User: The target is an ABM domain-containing protein from Streptomyces.

Target sequence: MDEAHRFHLTVTASGRLVMQGWWESETTARRKFTSWVGEYGSMPGARITLTDEQQGSVLTTWPGEG

Starting nanobody, numbered sequentially along the chain: QVQLQESGGGLVQAGGSLRLSCAASGSISSILFMGWYRQAPGKEREFVATITSSGRTNYADSVKGRFTISRDNAKNTVYLQMNSLKPEDTAVYYCAVLLPSPLNPFTLERYWGQGTQVTVSS

In silico complex, binder last:
């Protein structure tokens, strides 16, 4: 598995993919998550998701909870 | 922490204009985006407009062409210019900001103002 593609960040708006990217560092990916929430998180229907592709788990999302 | 102070609300005749202001103060290392929301009696709070630090704006369809959001990053202040006001714009208008927590930069916190009443009479 390519380590450079471990952490996956997606932005969707009402289910439509707007932007995505991959990083090898969790710390870098989490900084990108915050940056993308700032830029894209206020769009109607926005959802931003950070996933660890190696473990198959969601690390964090925007909006965060209920 | 972060404090938000709205001003500029009031009573106005249909077709008139108002300008709302919201100043953010306190521990504000970086604001991710700022915006305005509104809540009419018996309804849920609804999105009106947002602006990012890069200047990207989003508007609810019901206000496009009539409302303009802007910000002064040096003052951490957001403005809402409301033109061609209609009775259906009557609501409490809330300023909101989103920023990373000072305690944990990976935790995002939304802060709300107390709201300012806008009443548009026919």

Model: All structures and binding changes here are computed predictions, not laboratory measurements.

User: Does L108N, in the binder's CDR3, improve recognition of the target?

Model: No, predicted recognition worsens sharply. Leu108 rests against the target's Val37 and Trp62, whereas the Asn108 variant cannot be placed on the target with confidence. A polar amide is probably a poor replacement for leucine on this hydrophobic patch.

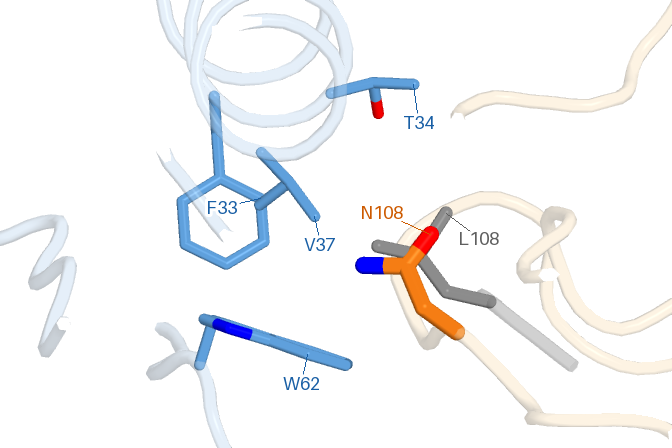
L108N beside target Phe33, Thr34, Val37 and Trp62, with the old side chain gray, the new one orange and target residues blue. Only one of the repeated predictions is pictured each time, with dashes for its possible hydrogen bonds; the text follows the consensus of the predictions, so the two can differ.

User: How does L32A, in CDR1, change affinity?

Model: It is predicted to lower it greatly. Leu32 lies against Thr34 and Gly38 of a target helix, and with alanine no reliable binding arrangement emerges. Glycine leaves the helix surface open, and a lone methyl group may be too short to cover it.

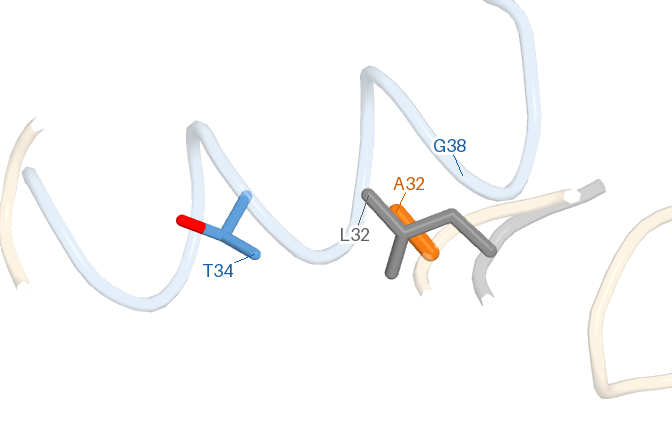
L32A with target Thr34 and Gly38.

User: Characterise the binding outcome of L108F.

Model: Predicted binding improves, and this variant becomes the running best. Phe108 keeps leucine's contacts with the target's Val37 and Trp62 and also reaches its Phe33 and Thr34. The broad aromatic ring seems to fill more of the space between the helix and the strand bearing Trp62.

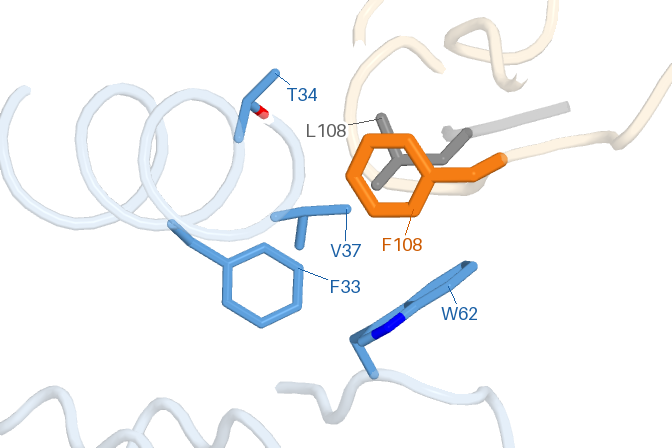
L108F with target Phe33, Thr34, Val37 and Trp62.

User: How would F108Y change the binder's engagement with the target?

Model: It weakens predicted engagement, so Phe108 stays. Tyrosine still meets the target's Phe33, Val37 and Trp62, but a hydrogen bond replaces the packing against Thr34. Burying a hydroxyl means stripping water from it, a cost the new bond may not repay.

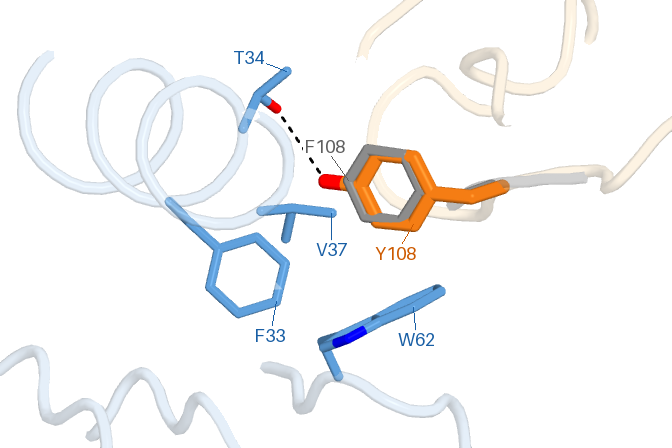
F108Y with target Phe33, Thr34, Val37 and Trp62.

User: Does R110F, also in CDR3, confer improved recognition?

Model: Yes, predicted recognition improves, and Phe110 joins Phe108 in the running best. Before this substitution, Arg110 only grazes the target's Trp62, while phenylalanine settles against it. A rigid, nonpolar ring plausibly makes a steadier partner for the indole than a flexible, charged chain does here.

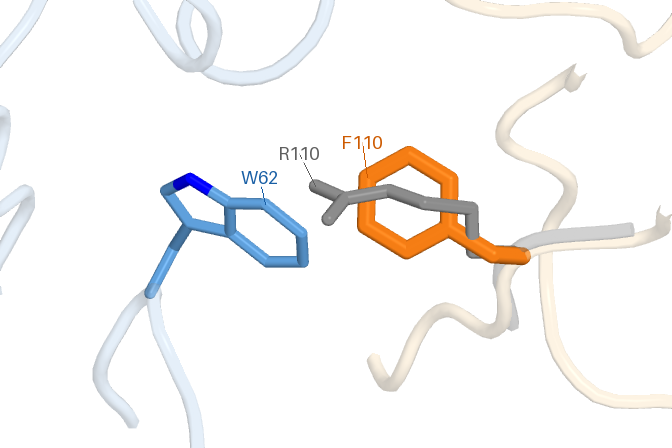
R110F with target Trp62.

User: How does L32A change affinity with both of those phenylalanines in place?

Model: Predicted affinity again falls steeply. Leu32 contacts the target's Gly38 in the running best, and the alanine variant has no dependable placement. The changes in CDR3 apparently cannot compensate for shortening this CDR1 side chain, so leucine stays.

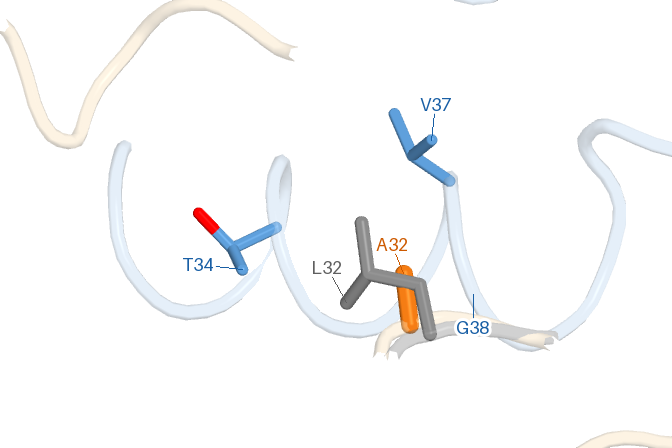
L32A with target Thr34, Val37 and Gly38.

User: Characterise the binding outcome of T52S, in CDR2.

Model: Binding is predicted to be impaired, and Thr52 is kept. Both residues touch the target's Glu39, but the surroundings shift. The binder's Thr50 and Asn58 lose hydrogen bonds to target Ser42, and its Phe33 leaves target Gly38 and gains Trp62. Binder Leu32 picks up target Thr34, and binder Ser53 forms a backbone-to-backbone hydrogen bond with Gly38. Threonine's methyl may help hold CDR2 in register, though these mixed changes give no clear cause.

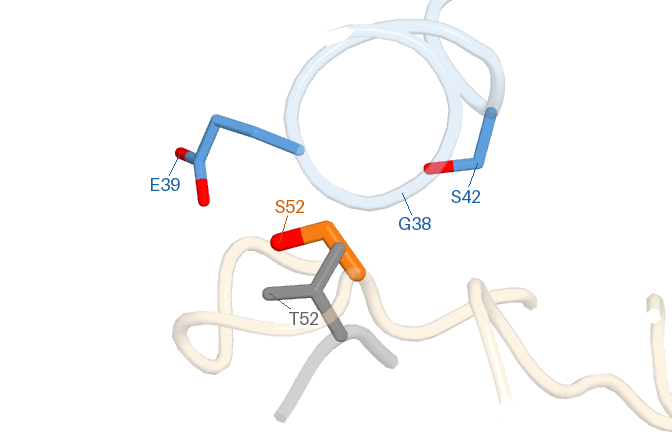
T52S with target Gly38, Glu39 and Ser42.

User: How would F110A change engagement?

Model: It weakens modelled engagement, so Phe110 remains. The ring lies against the target's Trp62, while alanine makes no lasting contact with the target. This suggests that phenylalanine contributes through its own packing, beyond simply removing arginine's charge.

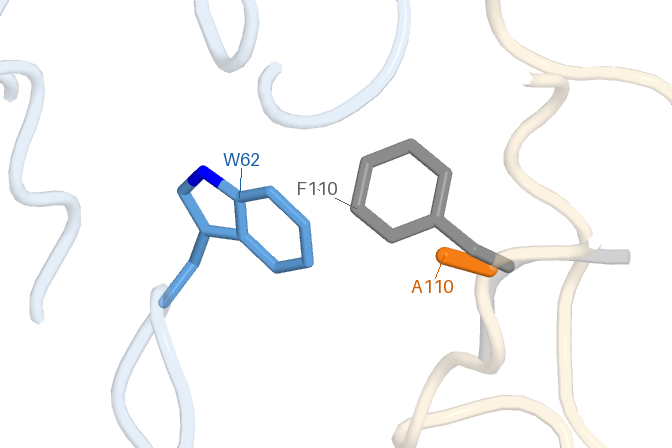
F110A with target Trp62.

User: Does R56S, in CDR2, improve recognition?

Model: No; predicted recognition is essentially unaffected, and the running best keeps Arg56. In that model the arginine only brushes the target's Glu39 and Tyr40, while serine donates a hydrogen bond to Glu39. One modest polar interaction seems to stand in for another, so a positive charge appears dispensable here.

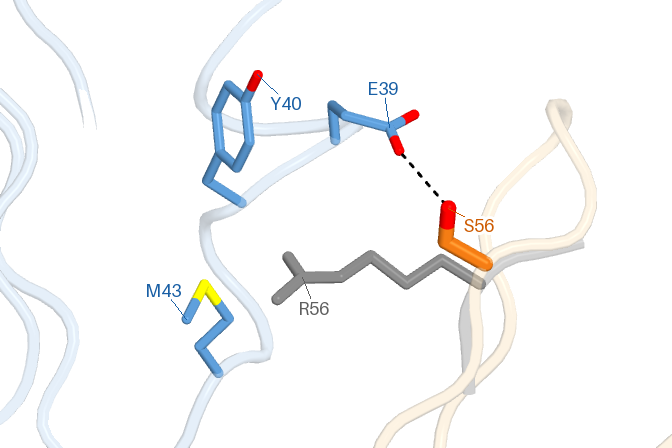
R56S with target Glu39, Tyr40 and Met43.

User: How does L32G change affinity?

Model: It is expected to lower it drastically, and Leu32 is retained. The side chain that covers the target's Gly38 is gone, and the complex can no longer be modelled with confidence. Glycine may also loosen CDR1, but since alanine fares similarly, lost hydrophobic bulk is the simpler explanation.

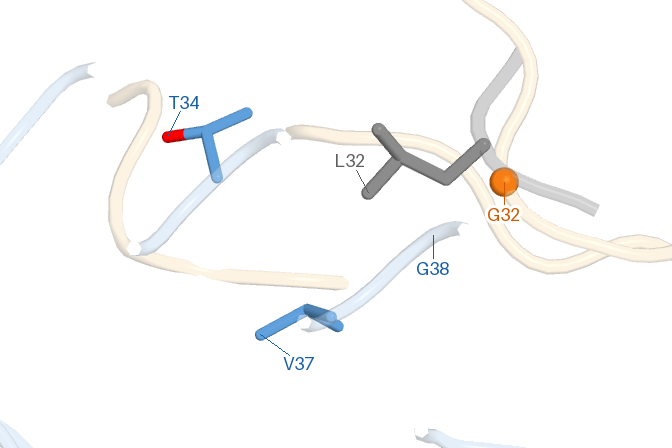
L32G with target Thr34, Val37 and Gly38.

User: Characterise the binding outcome of N58Y, in CDR2.

Model: Predicted binding improves, and Tyr58 is carried into the running best. Asn58 hydrogen-bonds to the target's Ser42 and touches Met43 and Pro44. Tyrosine lies along all of those loop residues and instead hydrogen-bonds to the backbone of target Glu39. The binder's framework residue Phe47 also comes into contact with Pro44. Tyrosine likely suits this spot because its ring covers the loop while its hydroxyl reaches a polar partner.

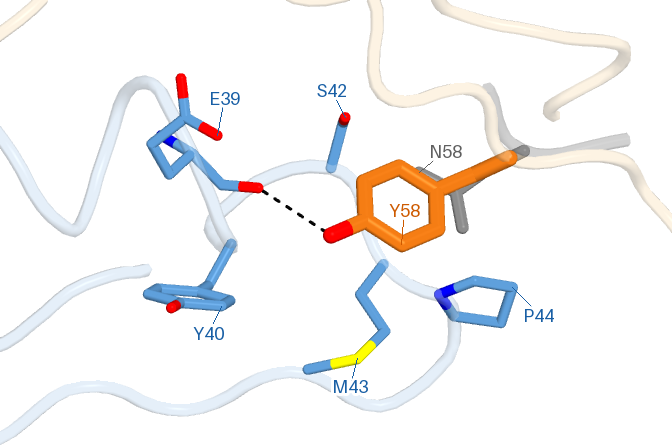
N58Y with target Glu39, Tyr40, Ser42, Met43 and Pro44.

User: How would F108N change engagement?

Model: It weakens predicted engagement, so Phe108 stays. Phenylalanine fits closely against the target's Phe33, Thr34, Val37 and Trp62, whereas asparagine only skims them. As in the starting design, the small amide seems ill suited to this patch. This time the complex can still be placed, perhaps because Tyr58 and Phe110 lend support.

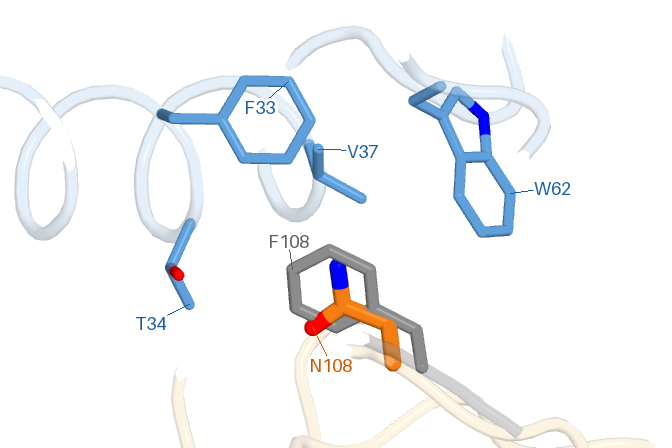
F108N with target Phe33, Thr34, Val37 and Trp62.

User: Does F33M, in the binder's CDR1, improve recognition?

Model: No, predicted recognition worsens greatly, and the phenylalanine is kept. The binder's Phe33 spans the target's Gly38, Gly41 and Ser42, but methionine holds only Gly41. Binder Phe47 and Tyr58 also lose target Pro44, although binder Thr52 gains a hydrogen bond to Glu39. A flat ring can lie close to the exposed backbone at glycines, and flexible methionine probably cannot reproduce that seating.

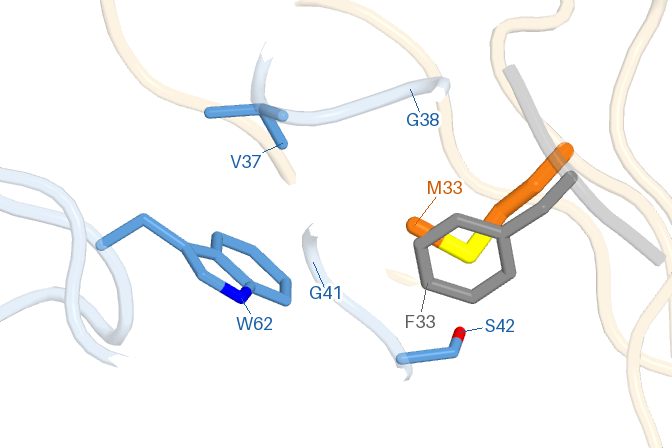
F33M with target Val37, Gly38, Gly41, Ser42 and Trp62.

User: How does F108I change affinity?

Model: It lowers predicted affinity, leaving Phe108 in place. Isoleucine preserves the contacts with the target's Phe33, Thr34 and Val37 but loses Trp62. Hydrophobicity alone therefore seems insufficient, and the shorter, branched side chain appears unable to bridge helix and strand.

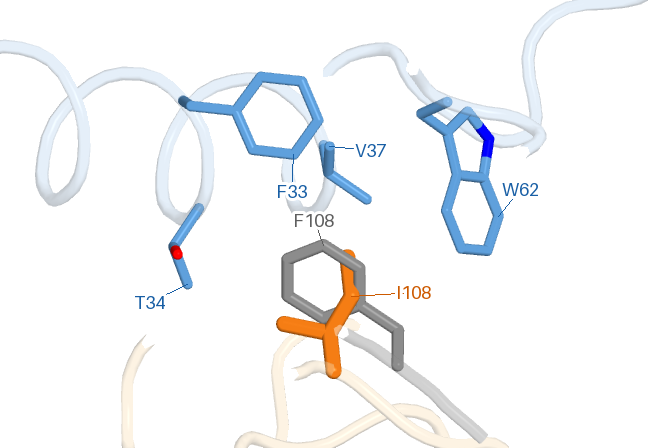
F108I with target Phe33, Thr34, Val37 and Trp62.

User: Characterise the binding outcome of S53N, in CDR2.

Model: Predicted binding is about the same, and Ser53 stays. Serine and asparagine each make only glancing contact with the target's Glu39. The position seems peripheral enough for either small, neutral, polar residue to serve.

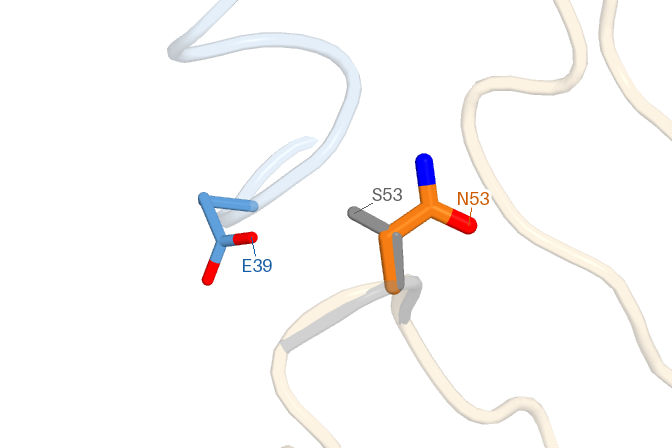
S53N with target Glu39.

User: How would S54D, next to it, change engagement?

Model: It weakens predicted engagement, so Ser54 is retained. Serine hydrogen-bonds to the target's Glu39, whereas aspartate puts a negative charge close to that carboxylate. Exchanging a hydrogen-bond donor for a repelling charge probably accounts for the decline.

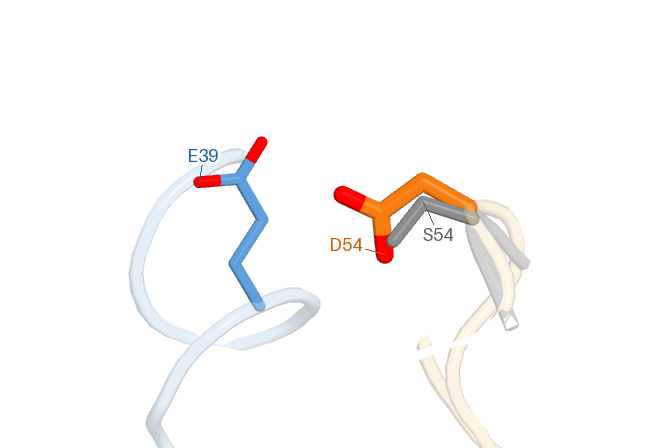
S54D with target Glu39.

User: Does Y58H confer improved recognition?

Model: No, predicted recognition worsens, and Tyr58 stays. Histidine keeps contact with the target's Met43 but gives up Ser42, Pro44 and the hydrogen bond to the Glu39 backbone. Its smaller ring seems to lack both the coverage and the reach of tyrosine.

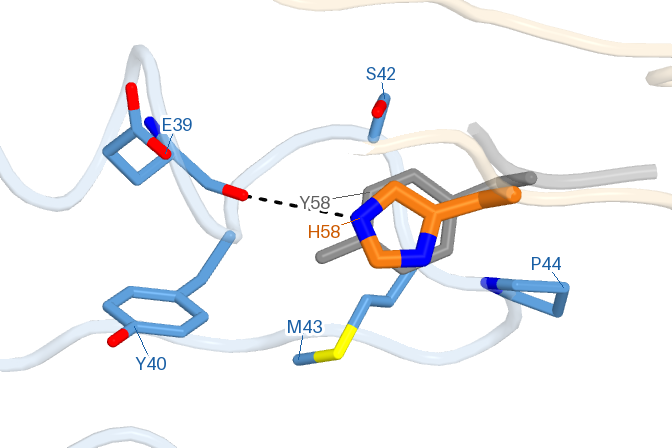
Y58H with target Glu39, Tyr40, Ser42, Met43 and Pro44.

User: Which design is best overall?

Model: The one combining L108F, R110F and N58Y. It is predicted to bind far better than the starting nanobody, though its modelled interface is only moderately confident.

Final sequence: QVQLQESGGGLVQAGGSLRLSCAASGSISSILFMGWYRQAPGKEREFVATITSSGRTYYADSVKGRFTISRDNAKNTVYLQMNSLKPEDTAVYYCAVLLPSPLNPFTFEFYWGQGTQVTVSS

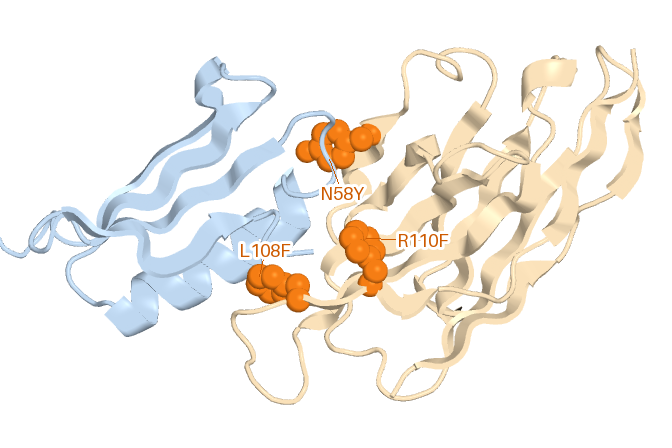
The whole final complex, with the target pale blue, the binder pale orange and side chains that differ from the start as orange spheres.

User: What does this target want from a binder?

Model: The predictions favor aromatic packing around the target's Trp62. At binder position 108, phenylalanine bridges that tryptophan and target Phe33, Thr34 and Val37, doing better than leucine, isoleucine, tyrosine or asparagine. At 110, phenylalanine is preferred to arginine or alanine. Binder Leu98 also contacts Trp62, and binder Phe106 contacts target Arg30, but neither is tested by substitution.

Along the helix and the following loop, they favor bulky side chains: binder Leu32 near target Thr34 and Gly38, binder Phe33 over Gly38, Gly41 and Ser42, and binder Tyr58 across Ser42, Met43 and Pro44, with its hydrogen bond to the Glu39 backbone.

Around the side chain of target Glu39, they favor threonine at binder position 52 and a hydrogen-bond donor such as serine at 54. Position 53 tolerates asparagine, and 56 tolerates serine even though Arg56 forms a salt bridge with Glu39 in the final model.

The main things to avoid, by these predictions, are shrinking binder Leu32, replacing the ring of binder Phe33 with methionine, adding polar groups at 108, and placing a negative charge beside the target's Glu39.